Engineer: The surface this nanobody covers is a patch of helices and adjoining loops on the ATP-binding protein of an iron ABC transporter from Bacillota.

The target sequence is: MKGLWSNNLTCGYDEKIILENINIKIPEEKISVIIGSNGCGKSTLIKTLSRLIKPLEGEVLLDNKSINSYKEKDLAKHIAILPQSPIIPESITVADLVSRGRFPYRKPFKSLGKDDLEIINRSMVKANVEDLANNLVEELSGGQRQRVWIALALAQDTSILLLDEPTTYLDISYQIELLDLLTDLNQKYKTTICMILHDINLTARYADYLFAIKEGKLVAEGKPEDILNDKLVKDIFNLEAKIIRDPISNSPLMIPIGKHHVNS

The starting binder is: EVQLVESGGGLVQAGGSLGLSCSASGLSLRIFSNGWYRQAPGKQREFVARIKSNGKTDYADTVKGRFTISRDNAKNTVYLQMNSLKPEDTAVYYCSSQFGSSPTYWGQGTLVTVSS

The two are predicted to dock like this:
């Protein structure tokens, strides 16, 4: 079976199970989003799918093989991951950091070739960071740095991209710019993308497919228009809401209903 | 497709000056190190000057103090200002783009002839 999927996946530590019996297949060439309340296992799932965490039971498979059978460099040619809080190297320029995405393809004693330079250039242009090329990464704003991390992941030139909360701490305009970039990548190059987003309305607009997690279990999956309704929002977020049609995108638009500011 | 195109070559008398330029398409020069190399008839291509992505420059001993490399990121162009030219500077001059120690892309070259 081609692609990235889990089979009876259970994850946890000591005696505490975080995820239990998860069976999912990441839709190929689509943008998928994992949703759920904080602490429900979203980050644990994305980290286990990328082999950052070893499962207690079950397995993750990539292209009909256990993900554990891949050598580190070979896995890095298939899956790029952007963790929530990447470590910032000291005294490195944007261009030098992005070039490190080519590490899986480098042979001993060989310099970067034409393909590498073209991919580095393309990655930096797509992430809108070429004007930052000679800046030190440590001196960038959070939004600029986030785009640099995306450029690094793009330089790996993988078919699968996993993003753990890539819009966190960004102003709304930068969140839209980033999601538009990921959409362009998916549409142009058919990159498989799976990410965690907190904003339900951005999720509904940008996702092709959803995986809804509650208390370590998959409780729903499907297209936003098929599964994102007031019942699901109440079930996974304990939040009353009205769902209408987004006038821009035609996707579901969630309007939360709080204690106050409700028409009588 | 990536293309590097040199211009500004020609005939100049010894002691004179000449400015070369290298325009790039398909590649953003500020991301990479850019250089100038030259090849005289019957000789191997030799290093002349380099400007790194961080703006630092490096020169062959034979041209230090006479040649200056610069880059205009907005125009995506690298320049080589050549002063106090000698007949020994006669060569085809090539611009290059690279990320490591060895050039990856080359221009087609522009001929500089310095008459005595």
């Amino acid at each position: 079976m081609k692609g990235l999927w889990s089979n009876n996946l259970t994850c946890g530590y000591d005696e505490k199970i975080i995820l239990e019996n998860i069976n999912i297949k990441i839709p190929e060439e689509k943008i998928s989003v994992i949703i759920g309340s904080n602490g429900c296992g979203k980050s644990t799932l994305i980290k286990t799918l990328s082999r950052l965490i070893k499962p207690l039971e079950g397995e993750v498979l990539l292209d009909n093989k256990s993900i554990n059978s891949y050598k580190e460099k070979d896995l890095a040619k298939h899956i790029a991951i952007l963790p929530q809080s990447p470590i910032i190297p000291e005294s490195i320029t944007v261009a030098d950091l992005v070039s490190r995405g080519r590490f899986p393809y480098r042979k001993p004693f060989k310099s970067l070739g034409k393909d590498d330079l073209e991919i580095i250039n393309r990655s930096m242009v797509k992430a809108n960071v070429e004007d930052l090329a000679n800046n030190l990464v440590e001196e960038l704003s959070g939004g600029q740095r986030q785009r640099v991390w995306i450029a690094l992941a793009l330089a790996q030139d993988t078919s699968i991209l996993l993003l753990d909360e890539p819009t966190t701490y960004l102003d709304i305009s930068y969140q839209i710019e980033l999601l538009d970039l990921l959409t362009d990548l998916n549409q142009k190059y058919k990159t498989t993308i799976c990410m965690i987003l907190h904003d339900i309305n951005l999720t509904a607009r940008y996702a092709d497919y959803l995986f809804a997690i509650k208390e370590g279990k998959l409780v729903a999956e499907g297209k936003p228009e098929d599964i994102l309704n007031d019942k699901l929002v109440k079930d996974i977020f304990n939040l009353e809401a009205k769902i209408i049609r987004d006038p821009i995108s035609n996707s579901p638009l969630m309007i939360p209903i709080g204690k106050h500011h409700v028409n009588s | 497709e990536v293309q590097l195109v040199e211009s500004g070559g020609g005939l100049v008398q010894a002691g004179g000056s000449l400015g070369l330029s290298c325009s790039a398409s398909g590649l953003s020069l500020r991301i990479f190190s850019n250089g100038w190399y030259r090849q005289a008839p019957g000789k191997q291509r030799e290093f002349v000057a380099r400007i790194k992505s961080n703006g630092k420059t490096d020169y062959a001993d034979t041209v230090k103090g006479r040649f200056t490399i610069s880059r205009d990121n907005a125009k995506n162009t690298v320049y080589l200002q050549m002063n106090s030219l000698k007949p020994e500077d006669t060569a085809v001059y090539y611009c290059s783009s690279q990320f490591g120690s060895s050039p990856t892309y080359w221009g087609q070259g522009t001929l500089v002839t310095v008459s005595s």

Analyst: All structures and binding outcomes here are computed, with no affinity measurements behind them. The binder's CDR1 lies against target Asn121, CDR2 reaches target Asn134, and CDR3 covers target Leu117.

Engineer: The first trial is I31F+Y105N. Binder Ile31 rests against target Asn121, Met124 and Glu130, while binder Tyr105 touches target Lys114 and Leu117 and hydrogen-bonds to Glu118. Is binding diminished?

Analyst: Yes, predicted binding is greatly diminished, and no reliable pose emerges. A ring may crowd position 31, or asparagine may fall short of tyrosine's partners; this trial cannot separate them.

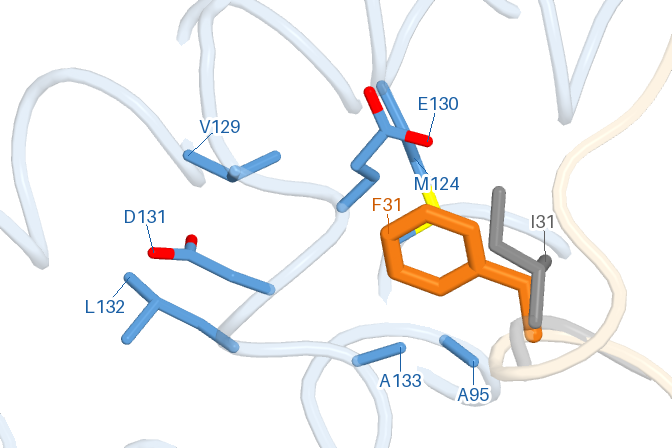
I31F is overlaid on the earlier pose near target Met124, Glu130 and Ala133, with the old side chain gray, the new one orange and target residues blue. Throughout, dashed lines are the polar contacts of just the one model drawn; the text counts only contacts that most of the models share.

Engineer: Would you expect I31D, replacing that same isoleucine alone, to loosen the binder's hold?

Analyst: Yes, the modelled hold loosens sharply, leaving the placement uncertain. Aspartate probably sacrifices nonpolar packing against target Met124 while bringing negative charge near Glu130.

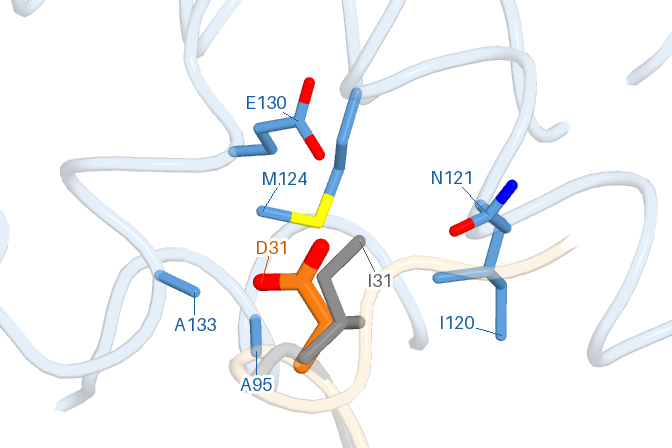
I31D is overlaid on the earlier pose beside target Asn121, Met124 and Glu130.

Engineer: Binder Ser53, in CDR2, hydrogen-bonds through its backbone to target Asn134. Does S53Y leave binding unchanged?

Analyst: No, predicted binding drops steeply. There is no dependable pose, but tyrosine may be too bulky where the backbone approaches so closely.

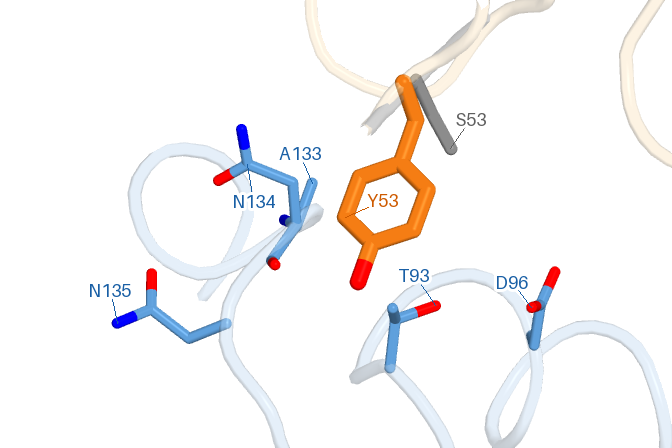
S53Y is overlaid on the earlier pose near target Ala133, Asn134 and Asn135.

Engineer: In CDR1, the backbone of binder Ser28 hydrogen-bonds to target Asn121. True or false: with S28L, the binder no longer binds as well as the current lead.

Analyst: True, it is predicted to bind far less well, with no settled pose. Leucine could make the same backbone bond, so crowding or an altered loop shape may be responsible.

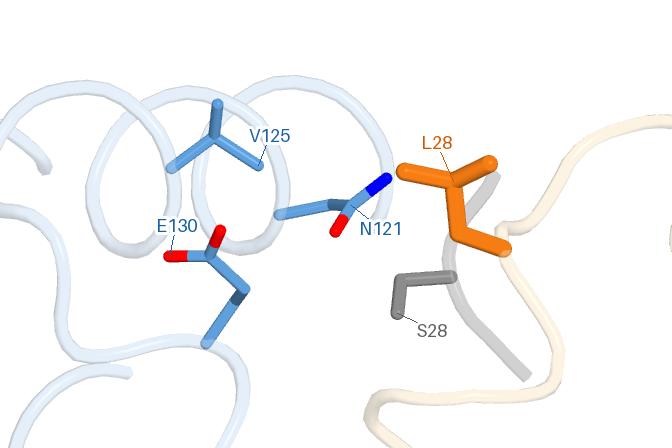
S28L appears with target Asn121, Val125 and Glu130.

Engineer: Binder Thr104, in CDR3, lies against target Gly113, Lys114 and Leu117. Is binding diminished in the T104I variant?

Analyst: No, predicted binding is about the same. Isoleucine touches the same residues, suggesting that threonine's hydroxyl is dispensable. The starting design remains the current lead.

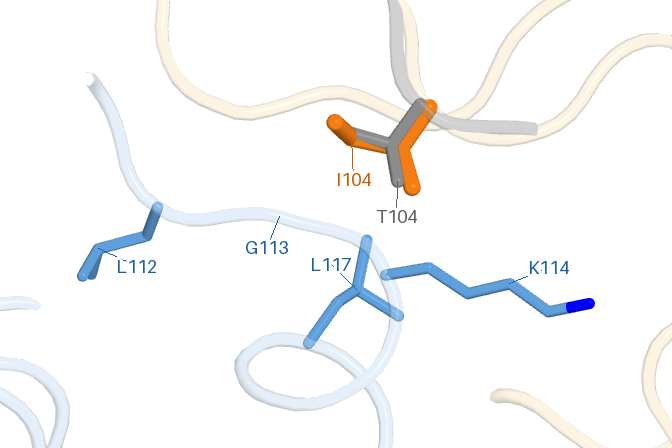
T104I appears with target Gly113, Lys114 and Leu117.

Engineer: I31L+Y105E replaces the isoleucine beside target Met124 and the tyrosine bonded to target Glu118. Would you expect a looser hold?

Analyst: Yes, the computed hold is much looser, with no trustworthy placement. Leucine's different branching may fit poorly, or glutamate may repel target Glu118; neither change is isolated.

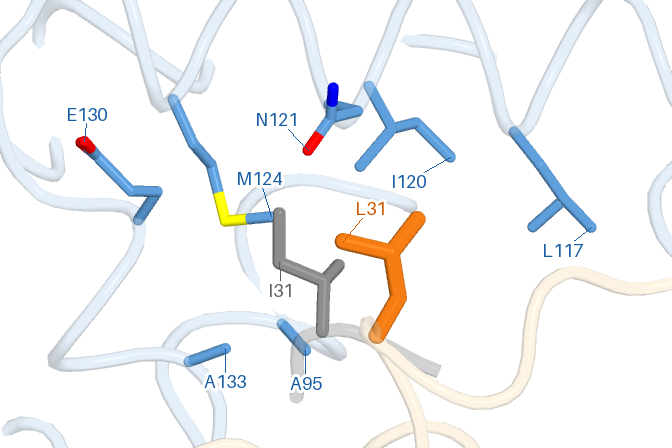
I31L appears with target Asn121, Met124 and Glu130.

Engineer: Binder Phe32 touches target Leu117, Ile120 and Asn121, and binder Phe99 touches target Ala95, Ser99, Leu112 and Leu117. Does F32N+F99V leave binding unchanged?

Analyst: No, predicted binding falls a long way, and the pose is unresolved. Removing both rings probably leaves this largely hydrophobic patch poorly covered.

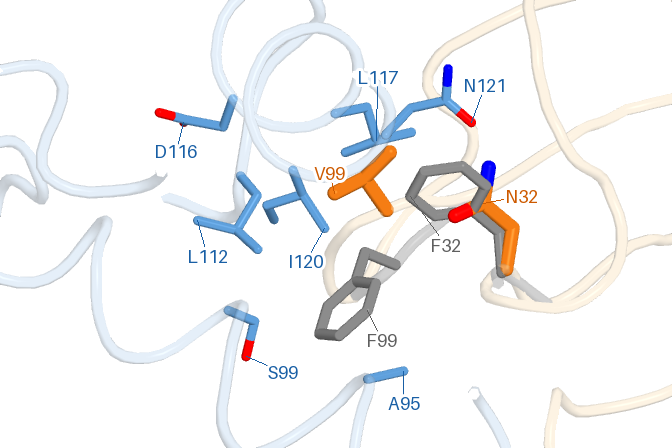
F32N+F99V is overlaid on the earlier pose near target Ala95, Leu112, Leu117 and Ile120.

Engineer: Binder Leu27, in CDR1, touches target Asn121, while binder Lys52, in CDR2, has no consistent partner. True or false: L27F+K52S binds less well than the current lead.

Analyst: False, it is predicted to bind better and becomes the current lead. The pose shifts: binder Ser52 meets target Asn134, while binder Phe27 makes no lasting contact. Binder Arg30 trades packing against target Asp131 for packing and a salt bridge with Glu130, and binder Ser53 hydrogen-bonds to target Asp131's backbone. Binder Ser28 and Phe32 let go of target Asn121. The smaller serine may let CDR2 settle closer, though either change could be responsible.

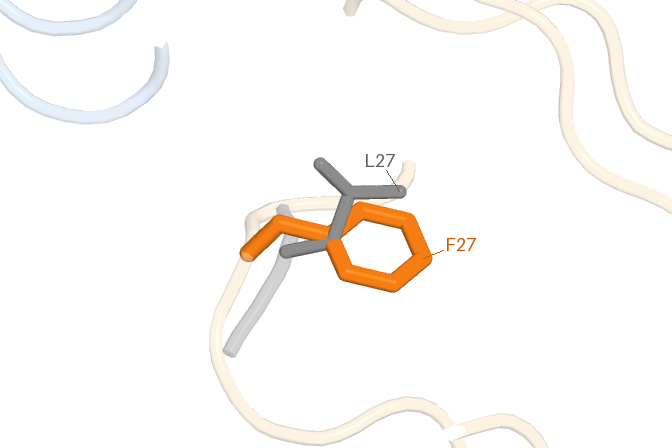
L27F is shown with the old binder overlaid on the new pose and no target residue near enough to draw.

Engineer: Building on that lead, I31P replaces the isoleucine facing target Met124. Is binding diminished?

Analyst: Yes, severely in the prediction, with no clear pose. Proline probably cannot reproduce isoleucine's packing, and it may also distort CDR1.

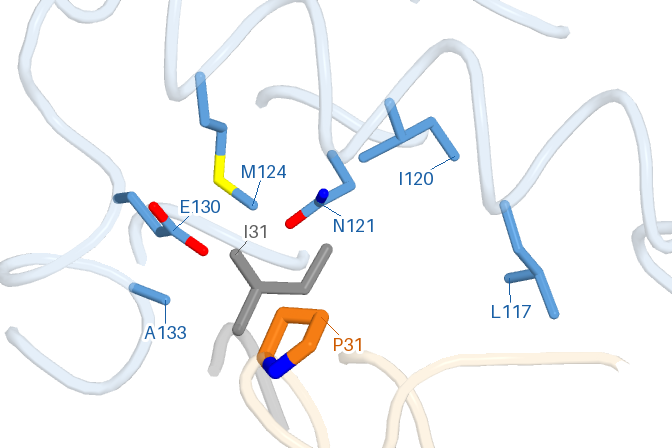
I31P appears with target Asn121, Met124 and Glu130.

Engineer: Binder Gly100, in CDR3, just grazes target Thr93, Ala95 and Asp96. Would you expect G100L to loosen the hold?

Analyst: Yes, the modelled hold loosens greatly, and the binder cannot be placed reliably. There may be no room for a large side chain, or the loop may need glycine's flexibility.

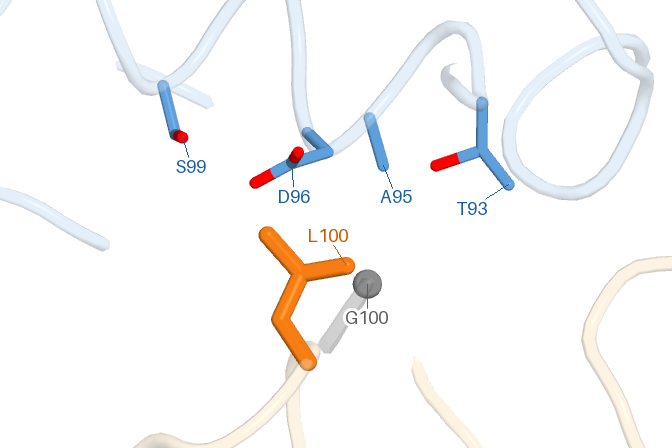
G100L appears with target Thr93, Ala95 and Asp96.

Engineer: Binder Pro103, also in CDR3, has no stable contact with the target. Does P103G leave binding unchanged?

Analyst: No, predicted binding goes down. Glycine finds no partner either, so the contacts don't explain it; a floppier loop is one possibility.

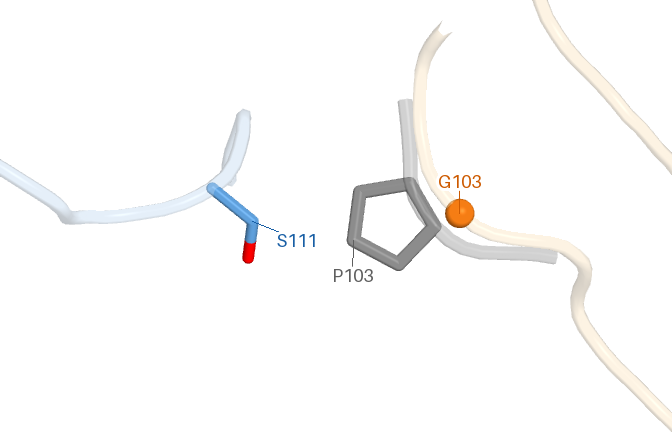
P103G appears with target Ser111.

Engineer: True or false: with P103Q, replacing that same unengaged proline, the binder falls behind the current lead.

Analyst: False, it is predicted to bind better, and the change is kept. Binder Gln103 lies against target Ser111 and Leu112 and hydrogen-bonds to the latter's backbone. Binder Ile31, Phe99 and Tyr105 gain contact with target Ala133, Ser99 and Leu117, respectively. Glutamine's long, polar side chain probably anchors a loop that proline and glycine cannot reach.

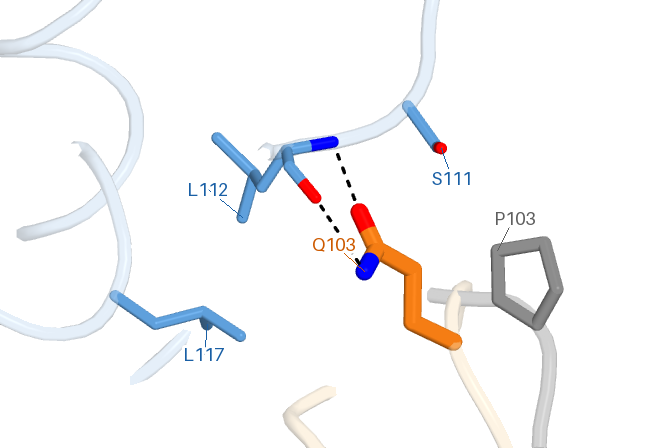
P103Q appears with target Ser111, Leu112 and Leu117.

Engineer: Binder Ile31 now touches target Asn121, Met124, Glu130 and Ala133. Binder Ser53 hydrogen-bonds to the target backbone at Asp131, Ala133 and Asn134, and to Asn134's side chain. Is binding diminished with I31L+S53D?

Analyst: Yes, predicted binding is far weaker, with no credible pose. Aspartate's charged side chain cannot donate hydrogen bonds as serine does and may repel target Asp131, but the leucine could also contribute.

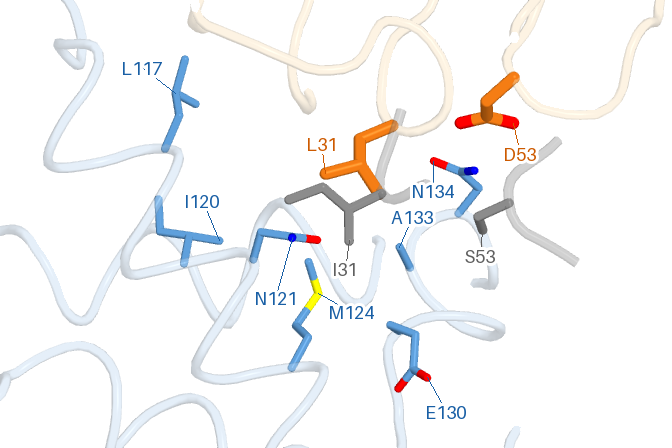
I31L+S53D appears with target Met124, Glu130, Ala133 and Asn134.

Engineer: Binder Phe32 now rests on target Leu117, and binder Phe99 on target Ala95, Ser99, Leu112, Leu117 and Ile120. Would you expect F32M+F99M to loosen the hold?

Analyst: Yes, the computed hold is far looser. Binder Met32 only brushes target Asn134, and binder Met99 keeps just target Leu117 and Ile120. Binder Ile31 gains target Ile120, but binder Gln103 loses its packing against target Leu112. Hydrophobicity alone seems insufficient without the shape of one or both rings.

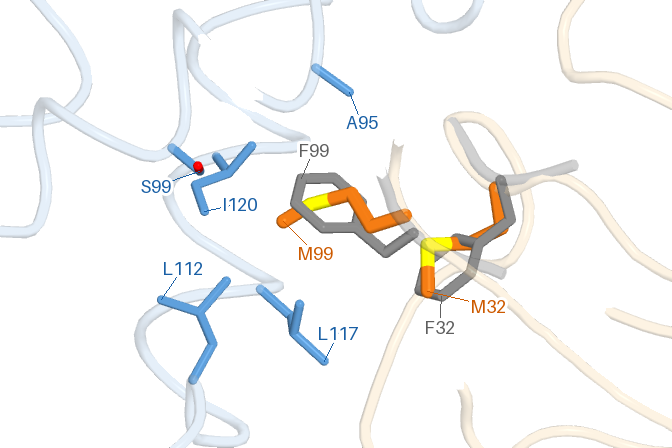
F32M+F99M appears with target Ala95, Leu112, Leu117 and Ile120.

Engineer: F99M+G100Y replaces that same Phe99 and the glycine skimming target Thr93, Ala95 and Asp96. Is binding unchanged?

Analyst: No, predicted binding plunges, and no firm pose remains. Lost ring packing, crowding by tyrosine or both could explain it.

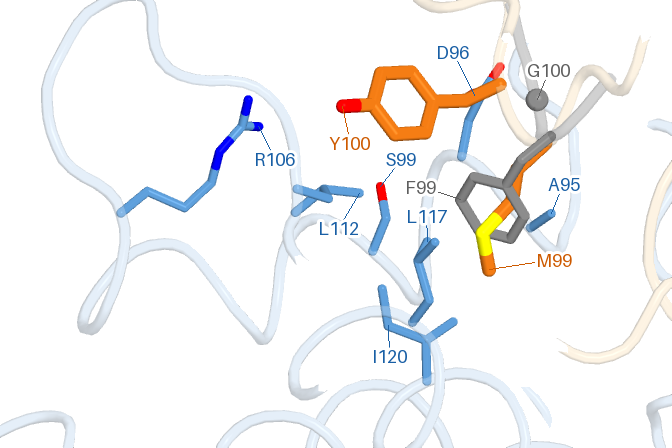
F99M+G100Y appears with target Ala95, Asp96, Arg106 and Leu117.

Engineer: S53Q+F99L replaces the serine bonded to target Asp131, Ala133 and Asn134, and the ring spanning target Ala95, Ser99, Leu112, Leu117 and Ile120. True or false: it binds less well than the current lead.

Analyst: True, it is expected to bind much less well. Binder Gln53 still bonds to target Asp131 and Asn134, but the network thins, and binder Leu99 reaches only target Ala95 and Ile120. Binder Ile31 and Ser52 lose target Ala133 and Asn134, respectively. Binder Phe27 gains target Leu117 and binder Tyr105 bonds to target Leu112's backbone, apparently too little to compensate.

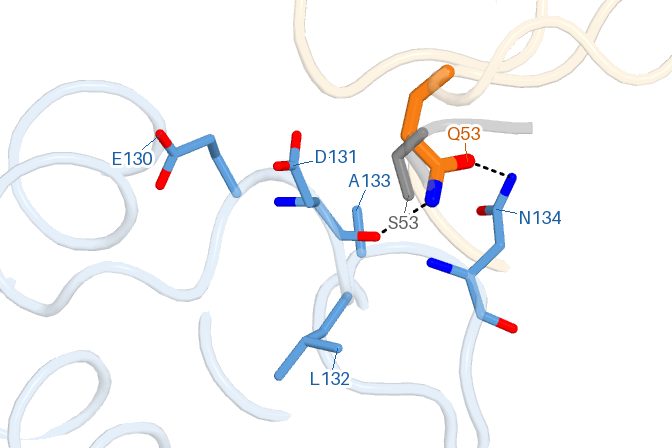
S53Q appears with target Asp131, Ala133 and Asn134.

Engineer: Which design comes out best overall?

Analyst: The one carrying L27F+K52S+P103Q. It is predicted to bind far better than the start, with moderate confidence in its interface.

Its sequence is: EVQLVESGGGLVQAGGSLGLSCSASGFSLRIFSNGWYRQAPGKQREFVARISSNGKTDYADTVKGRFTISRDNAKNTVYLQMNSLKPEDTAVYYCSSQFGSSQTYWGQGTLVTVSS

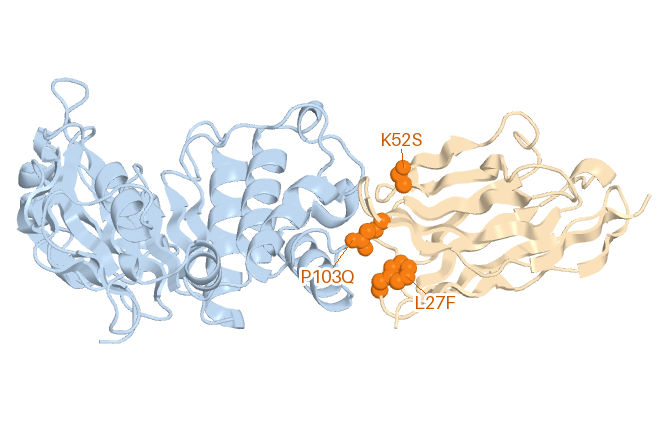
The final complex shows the target in pale blue and the binder in pale orange, with side chains that differ from the start as orange spheres.

Engineer: What does this target want from a binder?

Analyst: The predictions favor a closely fitted hydrophobic center: binder Ile31 against target Met124, and binder Phe32 and Phe99 around target Leu117, although the evidence for the rings comes only from paired changes.

Around that center they favor polar contacts. Small serines at binder positions 52 and 53 sit by target Asn134, and binder Gln103 reaches target Leu112's backbone. Binder Arg30 forms salt bridges with target Glu130 and Asp131, binder Asn54 hydrogen-bonds to target Asp131 and Asn135, and binder Ser101 to target Asp96.

On the binder, position 104 accepts threonine or isoleucine. The predictions argue against bulk at 28, 53 and 100, aspartate or proline at 31, glycine at 103, and giving up the rings at 32 and 99.